Client: The target is a plasmid stabilization system protein from Hyphomicrobiales: MQQLPVYYLREALSDIENIFAYVLKQSQSAVVAIRFVERIYNRCEKIGNAPSGGVKRDDLAQGIRLVPFEKTAVILYRIENQTVQITNIFAGGRDYAAILRHKENDDPV

The starting design is a 91-residue minibinder: SFKEQVEEMKGILRDLIKKDPGAASLANSVITMLETQYDALIAKFGNDKEAAKRLKEEWKEALPIFKKLFRKQGHDADSVIDQLFDILDSN

Predicted starting complex, target first:
């Protein structure tokens, strides 16, 4: 089993910040919100233990892999230069395919 | 005032980000916690002494978890979090 270091791209870190803010607002609990973020980080680190285990989703973006997390969240990552790079984290059942297509094209009709 | 305490804590966290930009994501989340819950208090009560006491108790529970996460991500924020505790204990 190949173990790779895990890094977070700026957008993934921004996603985590936004998830914290969302869960804080919905739960009205700082502890609930930060505990959820803790579980996100733990799941991301586990990707490094089995980097090839994620589902290939080149349809979303070239080289992208996806792992599900807690039913309604997904972690997106890419393997580059023998590292795992977390590119995005989407939670709450968001339509991440639509979000990613919009960003990829960046030229709405 | 509690508002002044919140602004002081935010200043400390912004200084951490300058010193250690890699800590920015977690530090920004602490700032978000402080701002969001302070704003909710002001909107709900208008009298901040009793609600500030309650928010301080919740923040004292959340800050140790942040401290652990900073450490796991390779950032030693113990001194910074201790400063936040000191501010929360002052009236």
């Amino acid at each position: 089993m190949q173990q790779l270091p895990v890094y977070y791209l700026r957008e993934a870190l921004s996603d985590i910040e936004n998830i914290f803010a969302y869960v804080l607002k919905q739960s009205q609990s700082a502890v609930v919100a930060i505990r959820f973020v803790e579980r996100i980080y733990n799941r991301c680190e586990k990707i490094g233990n089995a980097p090839s285990g994620g589902v290939k989703r080149d349809d979303l973006a070239q080289g992208i892999r996806l792992v599900p997390f807690e039913k309604t969240a997904v972690i997106l990552y890419r393997i580059e230069n023998q590292t795992v790079q977390i590119t995005n984290i989407f939670a709450g059942g968001r339509d991440y395919a639509a979000i990613l297509r919009h960003k990829e094209n960046d030229d709405p009709v | 005032s509690f508002k002044e305490q919140v602004e002081e804590m935010k200043g400390i966290l912004r200084d951490l980000i300058k010193k250690d930009p890699g800590a920015a994501s977690l530090a920004n989340s602490v700032i978000t916690m402080l701002e969001t819950q302070y704003d909710a208090l002001i909107a709900k009560f208008g009298n901040d002494k009793e609600a500030a006491k309650r928010l301080k108790e919740e923040w004292k529970e959340a800050l140790p978890i942040f401290k652990k996460l900073f450490r796991k991500q390779g950032h030693d924020a113990d001194s910074v979090i201790d400063q936040l505790f000191d501010i929360l204990d002052s009236n």

How does it sit?

Consultant: Its second and third helices lie across a largely helical face. Binder Met33 and Phe66 meet target Phe20, Ile65 and Leu69 cover target Ile34, and Lys68 forms a salt bridge with target Glu38. Every structure and outcome here is predicted rather than measured.

Client: For the first round, what is your verdict on glutamine 73 to glutamate?

Consultant: Strongly unfavourable; predicted binding drops sharply. This third-helix position still touches target Tyr41 and adds a hydrogen bond, but the second helix loses contacts with target Leu13, Glu17 and Phe20. A negative charge may sit badly near target Glu38 and Glu45.

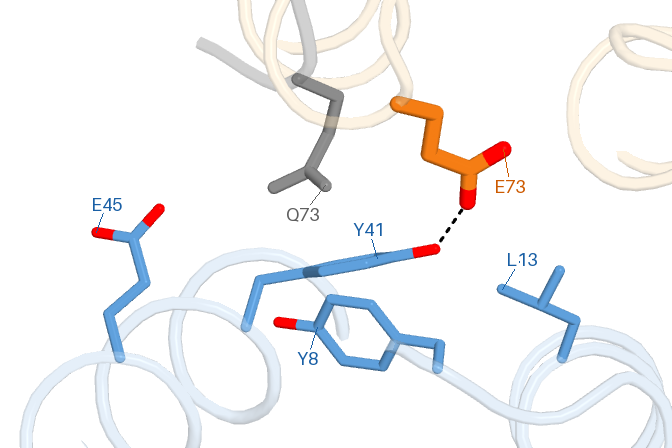
Glutamine 73 to glutamate near target Tyr41 and Glu45, with the old side chain gray, the new one orange and target residues blue. Only one of the repeated predictions is pictured each time, with dashes for its possible hydrogen bonds; the discussion ignores those that don't recur across predictions.

Client: Would it bind better or worse after glutamine 37 to leucine, in the second helix?

Consultant: Worse, the prediction says. Both side chains rest on target Leu24, and binder Glu58 loses touch with target Ser29. That hardly explains the drop.

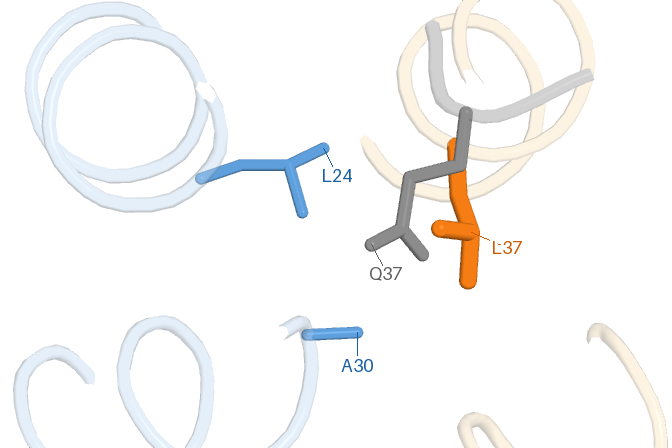
Glutamine 37 to leucine near target Leu24 and Ala30, with the old binder laid onto the new pose.

Client: Any benefit from isoleucine 65 to glutamate?

Consultant: None; it is a predicted liability. Isoleucine lies against target Ile34 and Arg35. Glutamate forms a salt bridge with that arginine, but brings charge against target Val31 and Ile34, probably a poor trade for hydrophobic cover.

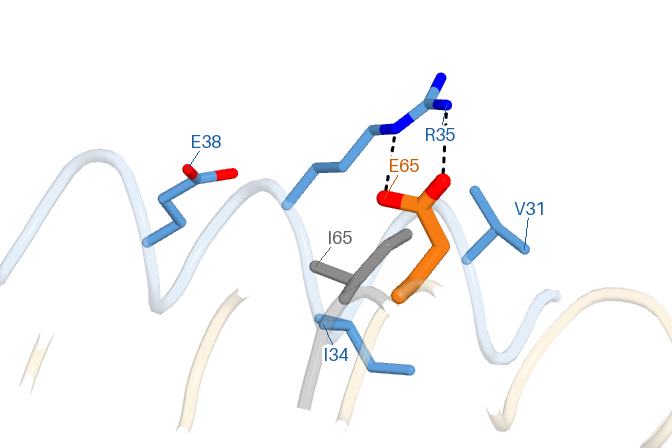
Isoleucine 65 to glutamate among target Val31, Ile34, Arg35 and Glu38.

Client: Your verdict on alanine 62 to glycine?

Consultant: Very unfavourable, with a large fall in expected binding. Alanine's methyl group meets target Ala30, whereas glycine only grazes target Ile34, and several second-helix contacts disappear. Glycine may both leave a gap and loosen the third helix.

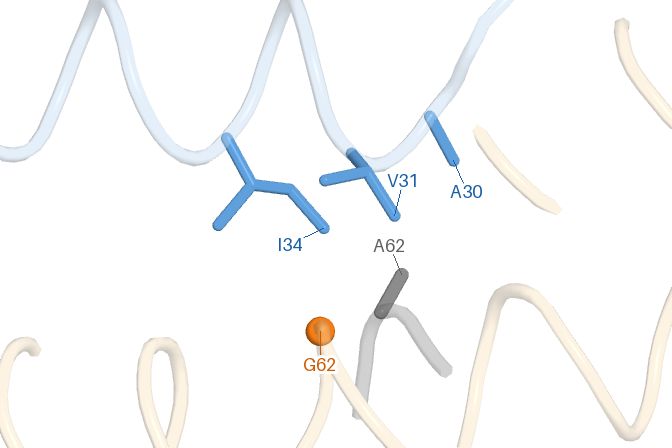
Alanine 62 to glycine beside target Ala30, Val31 and Ile34.

Client: Better or worse with serine 29 to methionine?

Consultant: Better, as modelled. In the second helix, serine reaches only target Phe20, while methionine also reaches target Ile16, Glu17 and Val37. The longer, nonpolar chain seems to fill a hydrophobic patch. Binder Ser25 also gains a hydrogen bond to target Glu17. This becomes the baseline.

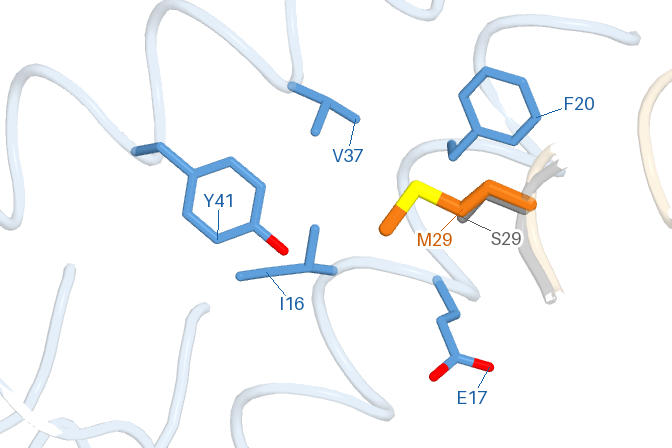
Serine 29 to methionine among target Ile16, Glu17, Phe20 and Val37.

Client: Does neighbouring asparagine 28 to serine bring any benefit?

Consultant: No predicted benefit, no harm. Asparagine now only brushes target Glu17, and serine makes no lasting contact, so little seems at stake. The baseline stands.

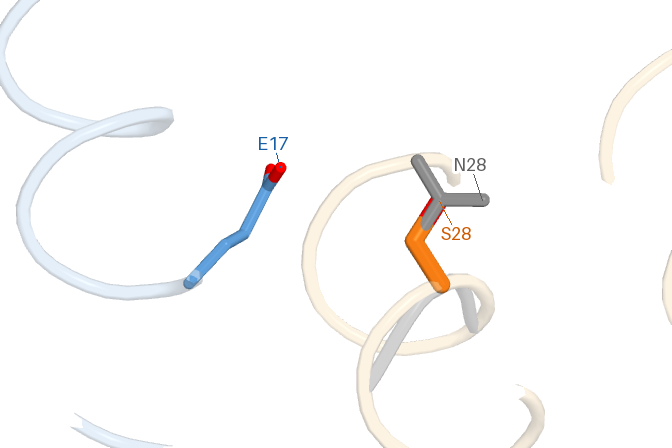
Asparagine 28 to serine near target Glu17.

Client: How do you judge glutamate 58 to glutamine, in the third helix?

Consultant: Neutral; computed binding is flat. Glutamate lies against target Ser29 and Ala30, hydrogen bonding to the latter's backbone. Glutamine just skims target Gln28 and Val31, so that bond looks dispensable. We keep glutamate.

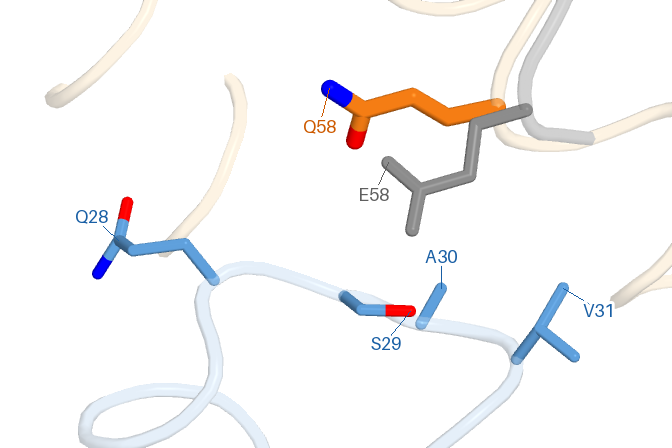
Glutamate 58 to glutamine beside target Gln28, Ser29, Ala30 and Val31.

Client: Would the binder hold on better or worse after proline 64 to lysine?

Consultant: Better, by prediction. Neither residue has a steady hold on the target, and binder Glu61 loses its contact with target Val31, so contacts don't explain it. Proline lacks the backbone hydrogen that a helix needs, and lysine may steady the third helix. Lys64 joins Met29 in the baseline.

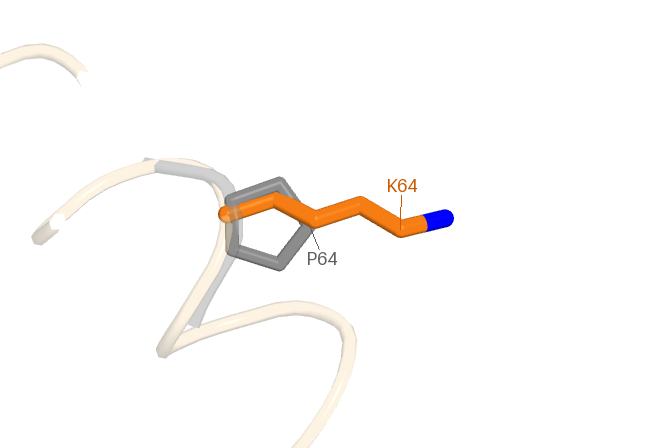
Proline 64 to lysine, with no target residue close enough to draw.

Client: Anything to gain from glutamine 73 to asparagine?

Consultant: No expected gain or loss, so glutamine stays. In this baseline it hydrogen bonds to target Tyr41, which the shorter asparagine scarcely reaches. That suggests glutamate's trouble here comes from its charge.

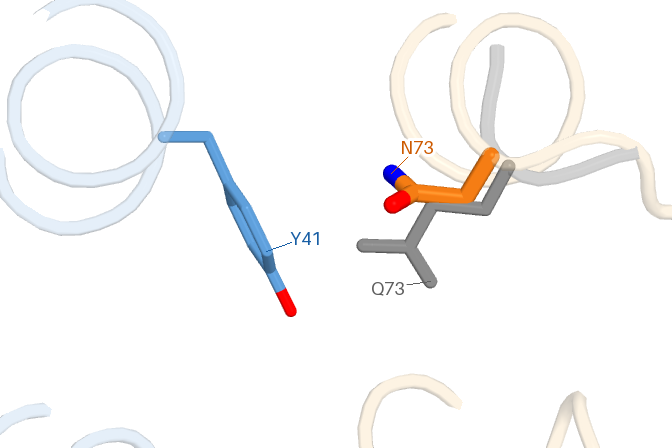
Glutamine 73 to asparagine beside target Tyr41.

Client: What is the verdict on alanine 62 to tyrosine?

Consultant: Unfavourable; modelled binding goes down. The ring adds target Val31 and Ile34 to alanine's contact with Ala30, but binder Ser25 and Glu58 lose hydrogen bonds to target Glu17 and Ser29. Taken with glycine, this suggests a snug space suited to a methyl group.

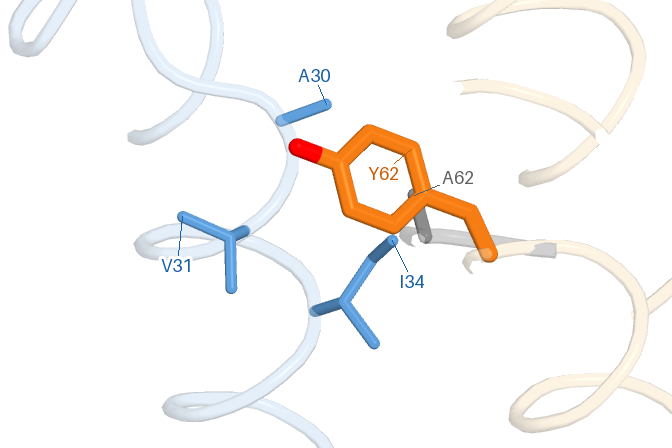
Alanine 62 to tyrosine against target Ala30, Val31 and Ile34.

Client: Is methionine 29 to leucine better or worse?

Consultant: Neither; predicted binding is similar. Both touch target Glu17, Phe20 and Val37, though with leucine, binder Ser25 lets go of Glu17. Nonpolar bulk appears to be what counts. Methionine stays.

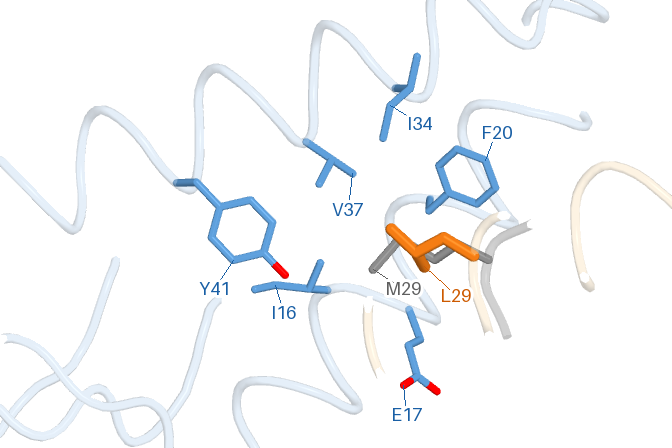
Methionine 29 to leucine among target Ile16, Glu17, Phe20 and Val37.

Client: Any benefit in glutamine 37 to glycine?

Consultant: None predicted, and no harm. Glutamine's contact with target Leu24 goes with the side chain, so it apparently contributes little. The baseline is unchanged.

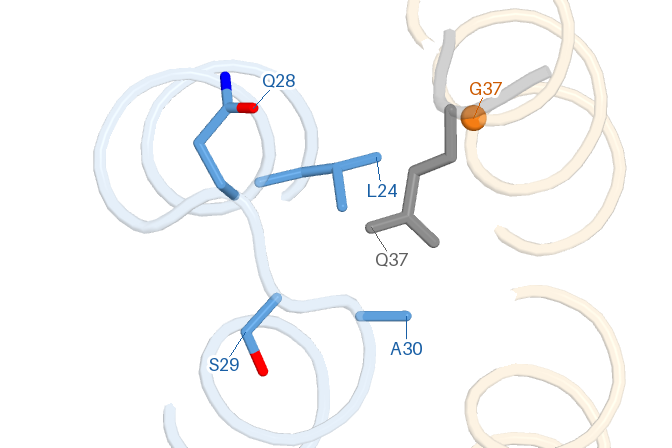
Glutamine 37 to glycine near target Leu24, Gln28, Ser29 and Ala30.

Client: And your verdict on glutamine 37 to valine?

Consultant: Neutral, with level binding expected. Valine also gives up target Leu24, while binder Ala62 picks up target Val31. A small hydrophobic side chain seems to find nothing to grip here, and glutamine remains.

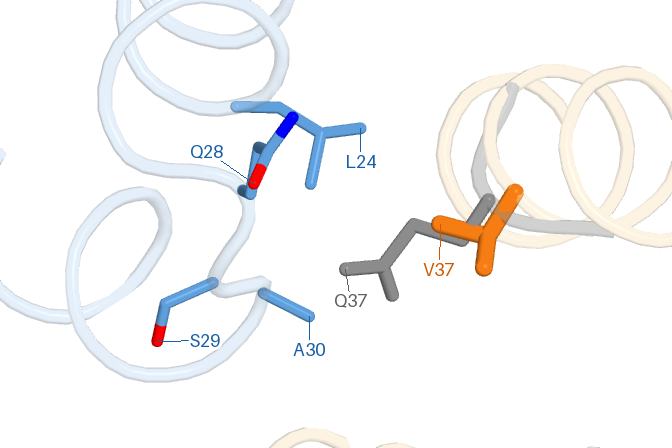
Glutamine 37 to valine near target Leu24, Gln28, Ser29 and Ala30.

Client: Better or worse after threonine 36 to isoleucine, next door?

Consultant: Neither, in the prediction. Isoleucine extends threonine's contact with target Leu24 to Ala21 and Lys25, while binder Glu58 loses its hydrogen bond to target Ser29. Extra contact at this edge seems to buy little, so threonine stays.

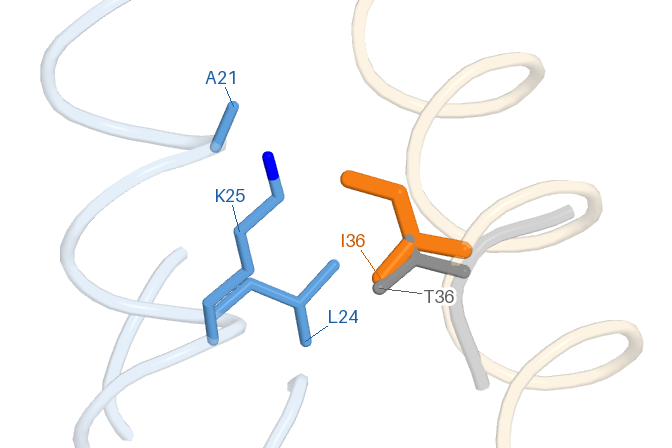
Threonine 36 to isoleucine beside target Ala21, Leu24 and Lys25.

Client: Is there a benefit from glutamate 58 to methionine?

Consultant: No computed benefit or penalty. Methionine still lies against target Ser29 and Ala30 but gives up the hydrogen bonds to both. As with glutamine, the charge appears optional. The baseline holds.

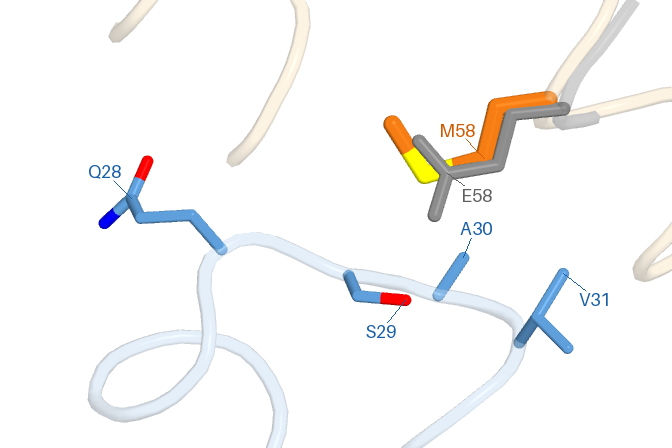
Glutamate 58 to methionine beside target Gln28, Ser29, Ala30 and Val31.

Client: What verdict would you give glutamine 37 to arginine?

Consultant: Neutral; predicted binding is steady, so it is not adopted. Arginine keeps target Leu24 and hydrogen bonds to the side chain and backbone of target Gln28. Meanwhile binder Glu58 loses its bond to target Ser29, and binder Lys68 sits near the like-charged target Arg35, perhaps offsetting any gain.

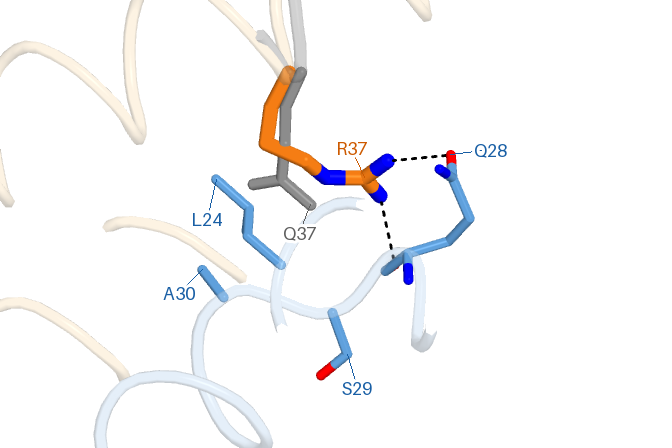
Glutamine 37 to arginine beside target Leu24 and Gln28.

Client: Which design comes out best?

Consultant: The one with two changes, serine 29 to methionine and proline 64 to lysine. It is predicted to bind far better than the start, with a confidently modelled interface.

Its sequence is: SFKEQVEEMKGILRDLIKKDPGAASLANMVITMLETQYDALIAKFGNDKEAAKRLKEEWKEALKIFKKLFRKQGHDADSVIDQLFDILDSN

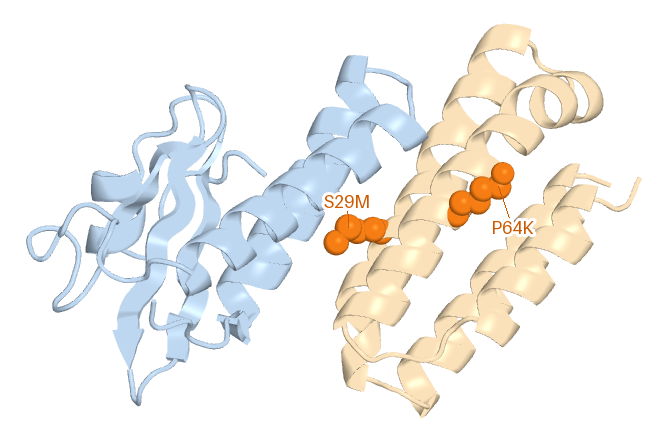
The final complex, with the target pale blue, the binder pale orange and the changed side chains as orange spheres.

Client: So what does this target want from a binder?

Consultant: The predictions favour nonpolar cover over target Phe20, Ala30, Ile34 and Val37. On the binder, that means methionine or leucine at 29, alanine at 62 and isoleucine at 65, with a helix-friendly residue such as lysine at 64. Binder Met33, Phe66 and Leu69 complete that core, while Lys68 and Lys72 pair with target Glu38 and Asn42, though no round tests those five.

Binder positions 28, 36 and 58 tolerate the substitutions tried, as does 37, apart from leucine on the starting design. Position 73 accepts either neutral amide. The predictions argue against glutamate at 65 or 73, glycine or a bulky ring at 62, and proline at 64.